The target is a bacterial XRE family transcriptional regulator.

Target sequence: MAVTYNRDQIRAALAITDPAVSSFLDLQTGNVVSITEGDQSPANQELSVLIMKSYGDRFRYIPGGNPAADDAAVSAWLENEGLT

Starting nanobody, numbered sequentially rather than by an antibody scheme: QVQLVESGGGLVQPGGSLRLSCAASGFTFSSTWMDWVRQPPGKGLEWVSGISGDGSLKTYADSVEGRFTIIRDNDKKMVYLQMTSLKTEDTAVYYCAKDLASLLRLLDSGDPSESEGQGTQVTVSS

A model of the two together, with the target as the first chain:
Amino acid sequence: MAVTYNRDQIRAALAITDPAVSSFLDLQTGNVVSITEGDQSPANQELSVLIMKSYGDRFRYIPGGNPAADDAAVSAWLENEGLT
Amino acid sequence: QVQLVESGGGLVQPGGSLRLSCAASGFTFSSTWMDWVRQPPGKGLEWVSGISGDGSLKTYADSVEGRFTIIRDNDKKMVYLQMTSLKTEDTAVYYCAKDLASLLRLLDSGDPSESEGQGTQVTVSS
Repeated sequence: MAVTYNRDQIRAALAITDPAVSSFLDLQTGNVVSITEGDQSPANQELSVLIMKSYGDRFRYIPGGNPAADDAAVSAWLENEGLT
Repeated sequence: QVQLVESGGGLVQPGGSLRLSCAASGFTFSSTWMDWVRQPPGKGLEWVSGISGDGSLKTYADSVEGRFTIIRDNDKKMVYLQMTSLKTEDTAVYYCAKDLASLLRLLDSGDPSESEGQGTQVTVSS
């Protein structure tokens, strides 16, 4: 069963300009998750640990800083990561 | 200005121990997630261990769990990596990284020149 990636979530993550927020595509679910630096909630800390232990295998970092990201930007990122 | 200065590396035999140090300045250390990454010769960067700002969570890559211990001293603004049962595969330049954003940019780029510190060399050889 193939996992479908949530393109709208990826586009929103590409558009994030807040430097405290880091976003990742979860290859198991096809959804984007995000962690926030300085957020000491158990949920944020536990997600941070999971991402670090599974980086490169389950989670792929989505760089932000493109507030004009559109569907073509999503396709370009997926191709660059080899996820097409 | 953010500064991270790694030290404590050296040449050690397999099965030996070393303690690495990272001296931090220029940011609010006690609330900042800190990590160790390493670059083996001719390879990319590899995450090793991380510790939360208050030290309540410590995490380790599977390859080092049970052998390495991450420690922080918020009064001295220091992070340590206590390494035991060292293997030749642990040979690398070790870098500390501040906060999750800086760590992730470093890992994504794969370029140690983007780290905040100069690194410290650990060589495990008989």

Every structure and binding outcome here comes from a computed prediction of the interface, and none has been measured.

Problem: The starting nanobody cannot be placed reliably on the target, so its L104 has no assignable partners. Is L104V predicted to harm or help the complex?

Solution: It is predicted to help, and this mutant becomes the parent sequence. V104 settles against target F24, Y55 and Y61. The shorter side chain probably fits among these aromatic rings more easily than leucine.

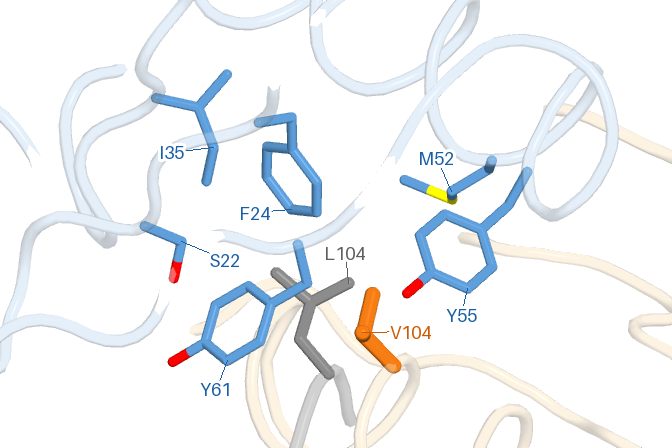
L104V beside target F24, Y55 and Y61, with the old side chain gray, the new one orange and target residues blue. The close-ups each come from a single predicted structure, whose polar contacts are dashed; the text goes by what most predictions agree on, which may be fewer bonds.

Problem: Binder S31 only grazes target E37, G38 and Q40. How is the S31V mutant expected to bind compared with the parent sequence?

Solution: Predicted binding is about the same, so serine stays. Valine rests against target G38, but a loop glycine presumably offers little surface to bury.

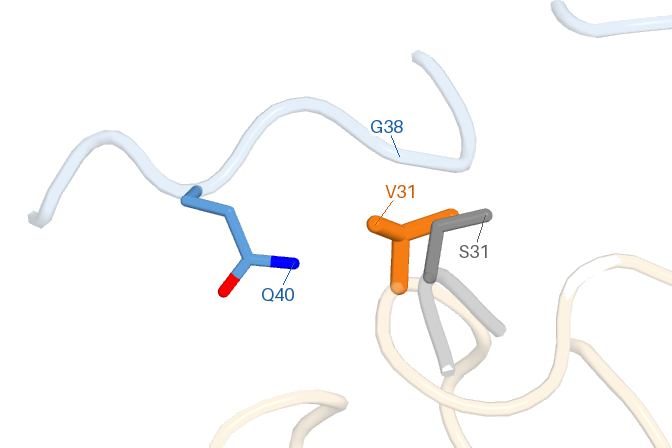
S31V with target G38 and Q40.

Problem: Binder T32 makes faint contact with target E37. Would T32N give a stronger or weaker predicted binder?

Solution: Stronger, by prediction, and the edit is kept. N32 lies against target E37, while binder S31 gains a backbone-to-backbone hydrogen bond with target G38. Binder W33 and D35 pick up target S48 and M52, respectively, although binder L57 and L103 lose contacts. Asparagine may seat its loop better against the target's.

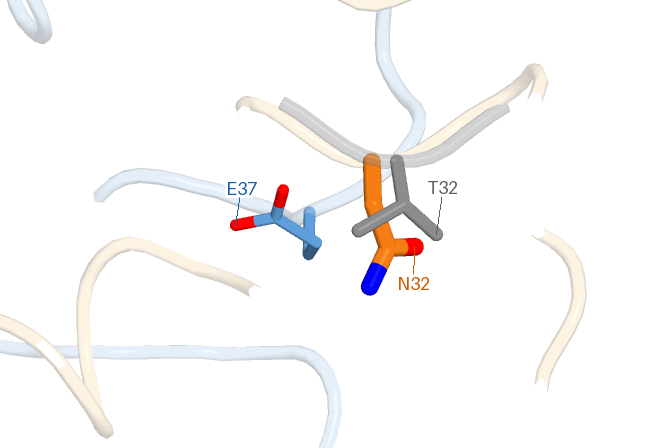
T32N with target E37.

Problem: Binder S31 now shares a backbone hydrogen bond with target G38. Does the S31K mutant retain less predicted affinity than the parent sequence?

Solution: No, it is computed to retain about the same, and is not adopted. K31 merely brushes target E37 and G38. Binder N32 loses its contact with target E37, and binder S56 its hydrogen bond to target Q45, at no evident cost.

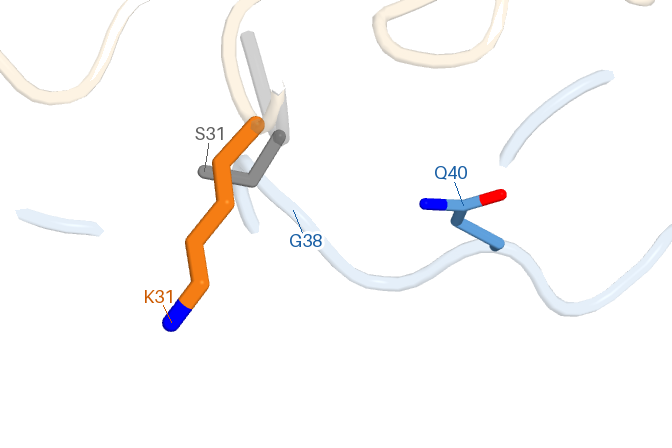
S31K with target G38 and Q40.

Problem: Binder T59 sits against V49 in a target helix. Is T59M a predicted upgrade for binding?

Solution: No, it is a large predicted downgrade, and threonine stays. Methionine reaches target M52 as well as V49, but binder D54 leaves target Q40, and the hydrogen bonds from binder S56 and L100 to target Q45 and E37 disappear. The longer side chain may push the surrounding interface out of register.

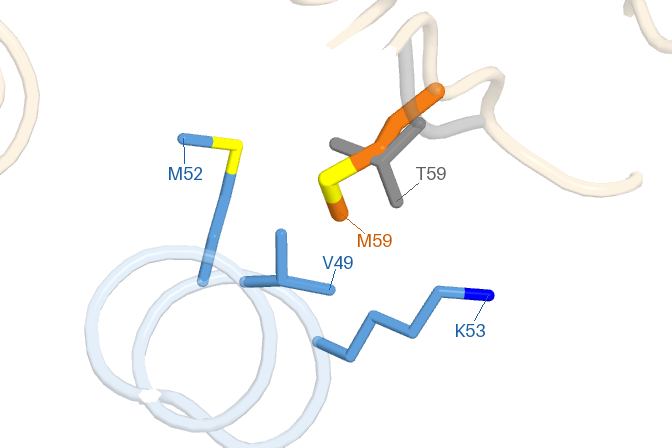
T59M with target V49, M52 and K53.

Problem: Binder K98 only just reaches target E37. Would swapping the parent sequence for the K98A mutant improve predicted binding?

Solution: No, the prediction is a lateral change, and lysine remains. Alanine has no lasting target contact, binder S56 loses its bond to target Q45, and binder L100 leaves target I51. Despite their opposite charges, the lysine and the target glutamate seem to gain little from each other.

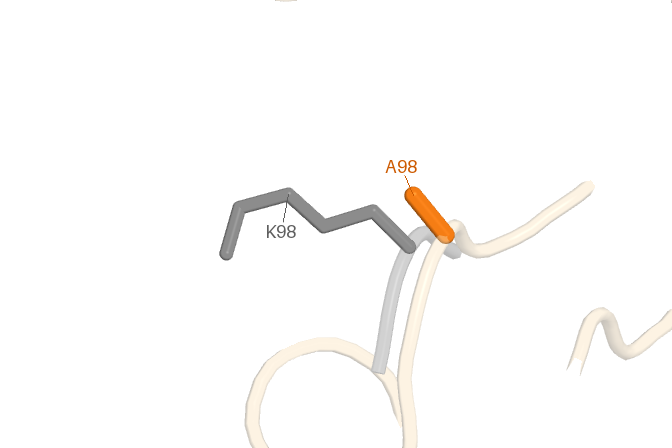
K98A, with no target residue near enough to draw.

Problem: Binder W33 lies across target S48, V49 and M52, and its backbone hydrogen-bonds to target E37. Is W33D expected to be harmful or helpful to the complex?

Solution: Very harmful in the prediction, so tryptophan stays. Aspartate keeps the backbone bond but gives up the ring's contacts and puts a negative charge near target E37. Binder D35, S56 and Y60 also lose interactions. Lost nonpolar burial and charge repulsion probably both contribute.

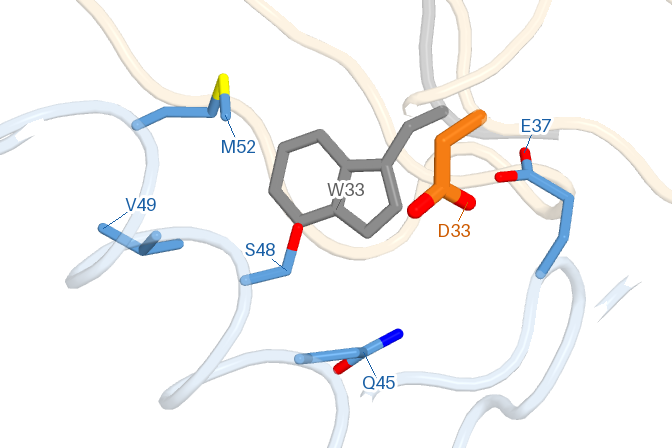
W33D with target E37, S48, V49 and M52.

Problem: Binder V104 nestles among target F24, Y55 and Y61. How is the V104N mutant expected to bind compared with the parent sequence?

Solution: It is predicted to bind more weakly and is set aside. Asparagine hydrogen-bonds to target S22 and Y55 and still meets Y61, but leaves F24. Binder S31, N32 and W33 lose contacts too. The new bonds probably do not repay the cost of stripping water from an amide in this aromatic patch.

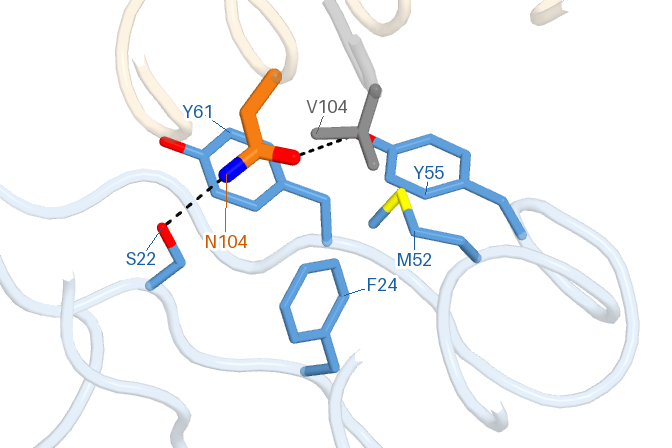
V104N with target S22, F24, Y55 and Y61.

Problem: Binder E114 has no consistent contact with the target. Would E114A make a stronger or weaker predicted binder?

Solution: Neither; modelled binding is comparable, and the parent sequence stands. Alanine also stays clear of the target, which likely explains the indifference. Binder S56 loses its bond to target Q45 without apparent penalty.

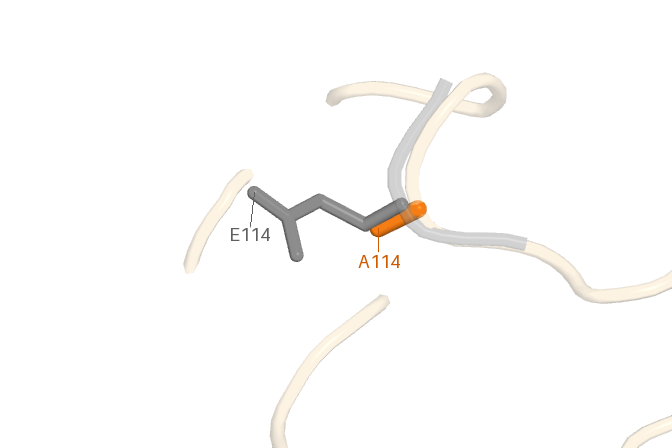
E114A, with no target residue near enough to draw.

Problem: Binder S31 holds target G38 through its backbone. Does the S31N mutant retain less predicted affinity than the parent sequence?

Solution: No, its expected affinity is about the same, and serine stays. Asparagine makes the same backbone bond, which needs no particular side chain. The bond between binder S56 and target Q45 again drops out.

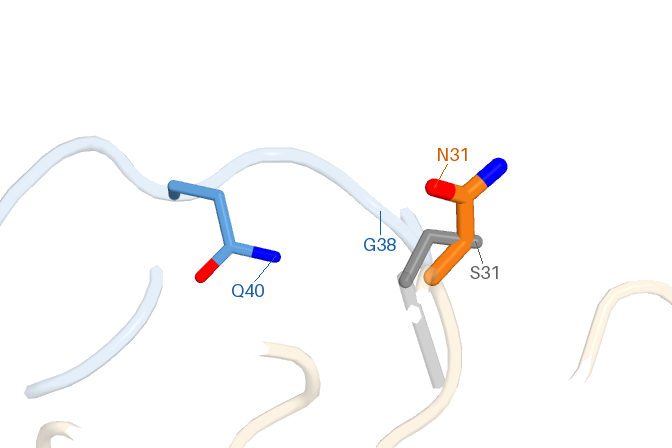
S31N with target G38 and Q40.

Problem: Binder V104 touches the rings of target F24, Y55 and Y61. Is V104A a predicted upgrade over the parent sequence?

Solution: Yes, it is a predicted upgrade and is carried forward. Alanine keeps target Y55 and Y61 while letting go of F24. Binder A101 and R105 now reach target Y61, and binder L100 reaches target S48. Taken with leucine, valine and asparagine, this suggests that a small nonpolar residue here lets the surrounding loop draw closer.

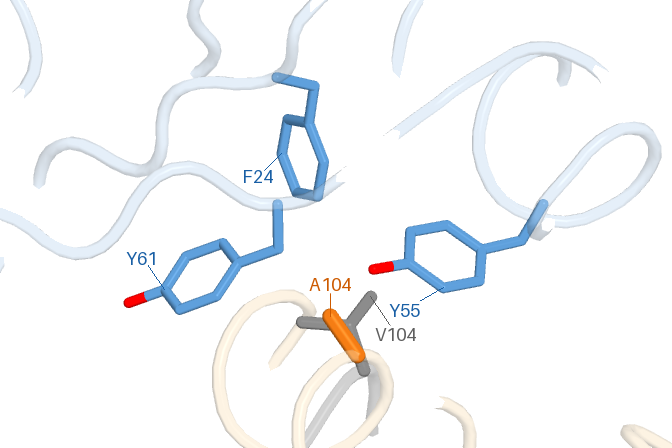
V104A with target F24, Y55 and Y61.

Problem: Binder D35 contacts target M52, while binder D108 leans on target Y55 and hydrogen-bonds to it. Would swapping in a mutant with D35I and D108F improve predicted binding?

Solution: No, it is a predicted setback, and both aspartates stay. I35 still meets target M52, but F108 trades target Y55 for E81. Binder R105 loses target Y61, and binder D99 comes near the like charge of target E37. Losing the Y55 bond may matter, though neither edit is tested alone.

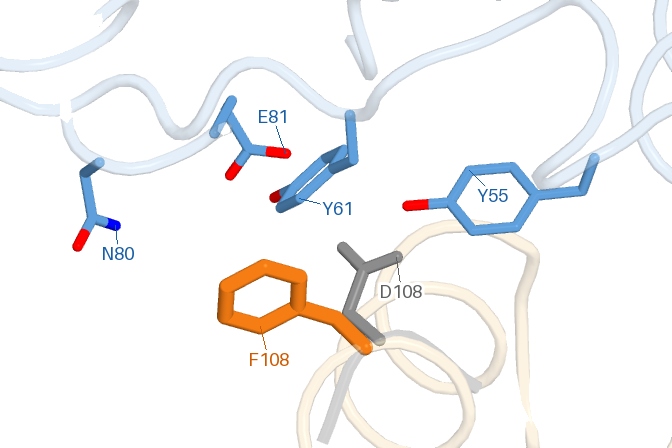
D108F with target Y55, Y61, N80 and E81.

Problem: In the parent sequence that now carries A104, binder S31 still bonds to the backbone of target G38. Is S31K predicted to be harmful or helpful here?

Solution: Neither; it is computed to be roughly neutral and is not kept. Lysine preserves the backbone bond, and other contacts are unchanged, suggesting again that this side chain matters little.

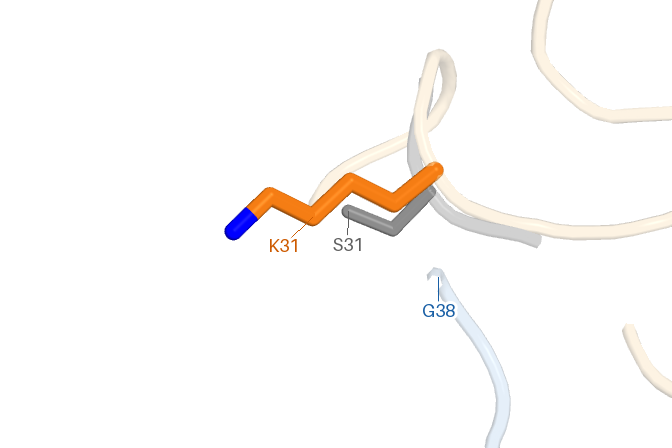
S31K with target G38.

Problem: Binder S52 skims target Q45. How is the S52N mutant expected to bind compared with the parent sequence?

Solution: It is modelled to bind about equally well, so serine stays. Binder N52 and W33 both gain hydrogen bonds to target Q45. These may simply replace bonds to water, leaving little net benefit.

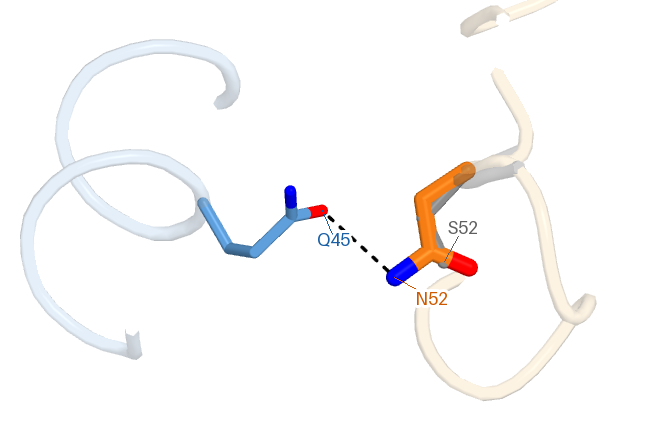
S52N with target Q45.

Problem: Binder S31 has its backbone bond to target G38, and binder N32 now touches target E37 only lightly. Would S31K together with N32Y give a stronger or weaker predicted binder?

Solution: Stronger, as predicted, and both edits enter the parent sequence. K31 and Y32 both press against target E37, the G38 bond survives, and binder D62 gains a salt bridge with target K53. Because S31K alone is neutral in this background, the gain probably comes from tyrosine's broad ring, either by itself or in concert with the lysine.

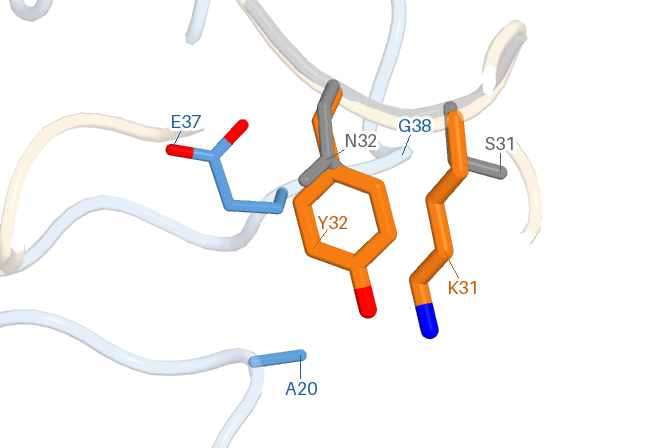
S31K and N32Y with target A20, E37 and G38.

Problem: Binder D54 rests against target Q40, and binder D108 lies on target Y55 with a hydrogen bond to it. Does a mutant with D54T and D108Y retain less predicted affinity than the parent sequence?

Solution: Yes, it is predicted to retain far less, and is dropped. T54 has no stable target partner, while Y108 contacts target F24, I51, Y55 and F59 and bonds to the I51 backbone. The nanobody shifts, pulling its K31 off target E37 and G38, breaking its W33 backbone bond to E37 and bringing its D99 near that same acidic residue. Making room for tyrosine may force the shift, but the effects of the edits cannot be separated.

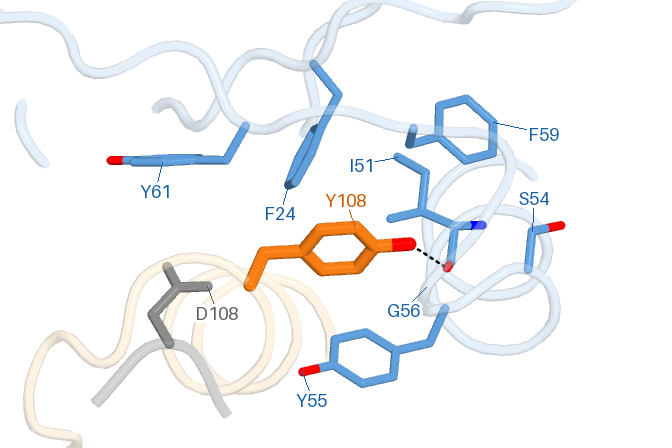
D108Y with target F24, I51, Y55 and F59, the old binder overlaid on the new pose.

The best design carries S31K, T32Y and L104A relative to the start. It is predicted to bind far better than the starting nanobody, with a confidently modelled interface.

Final sequence: QVQLVESGGGLVQPGGSLRLSCAASGFTFSKYWMDWVRQPPGKGLEWVSGISGDGSLKTYADSVEGRFTIIRDNDKKMVYLQMTSLKTEDTAVYYCAKDLASLARLLDSGDPSESEGQGTQVTVSS

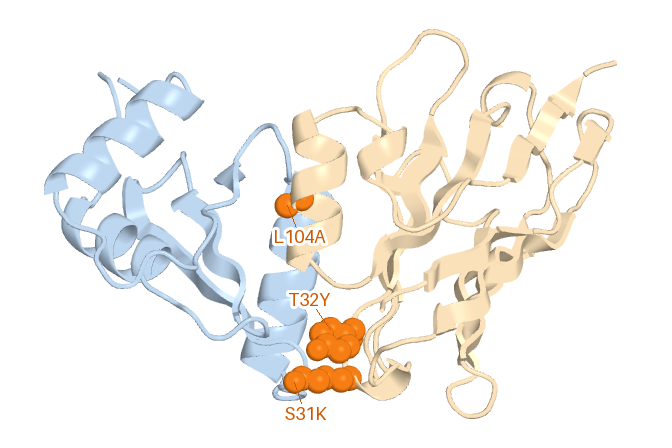
The final complex, with the target pale blue, the binder pale orange and side chains that differ from the start as orange spheres.

The predictions favor a binder that covers the target's helical face from Q45 to K53 while holding both the E37 and G38 loop and the aromatic patch of F24, Y55 and Y61. Large hydrophobic side chains at binder W33 and L100 cover the helix, and their backbones bond to target E37. A compact threonine suits binder position 59, while binder W47, Y60 and an acidic D62 engage target K53.

Beside the target loop, the predictions favor tyrosine at binder position 32, tested only alongside K31, whereas position 31 tolerates varied side chains. At the aromatic patch they favor a small nonpolar residue at binder position 104, with alanine the best tried, and keeping binder D108 bonded to target Y55.

They disfavor aspartate at binder position 33, methionine at 59, and a bulky or polar residue at 104. Aromatic residues at 108 also fare poorly, though they appear only in paired edits. Extra local contacts are not enough to improve predicted binding, especially when they come at the expense of the hold on the target's E37 loop.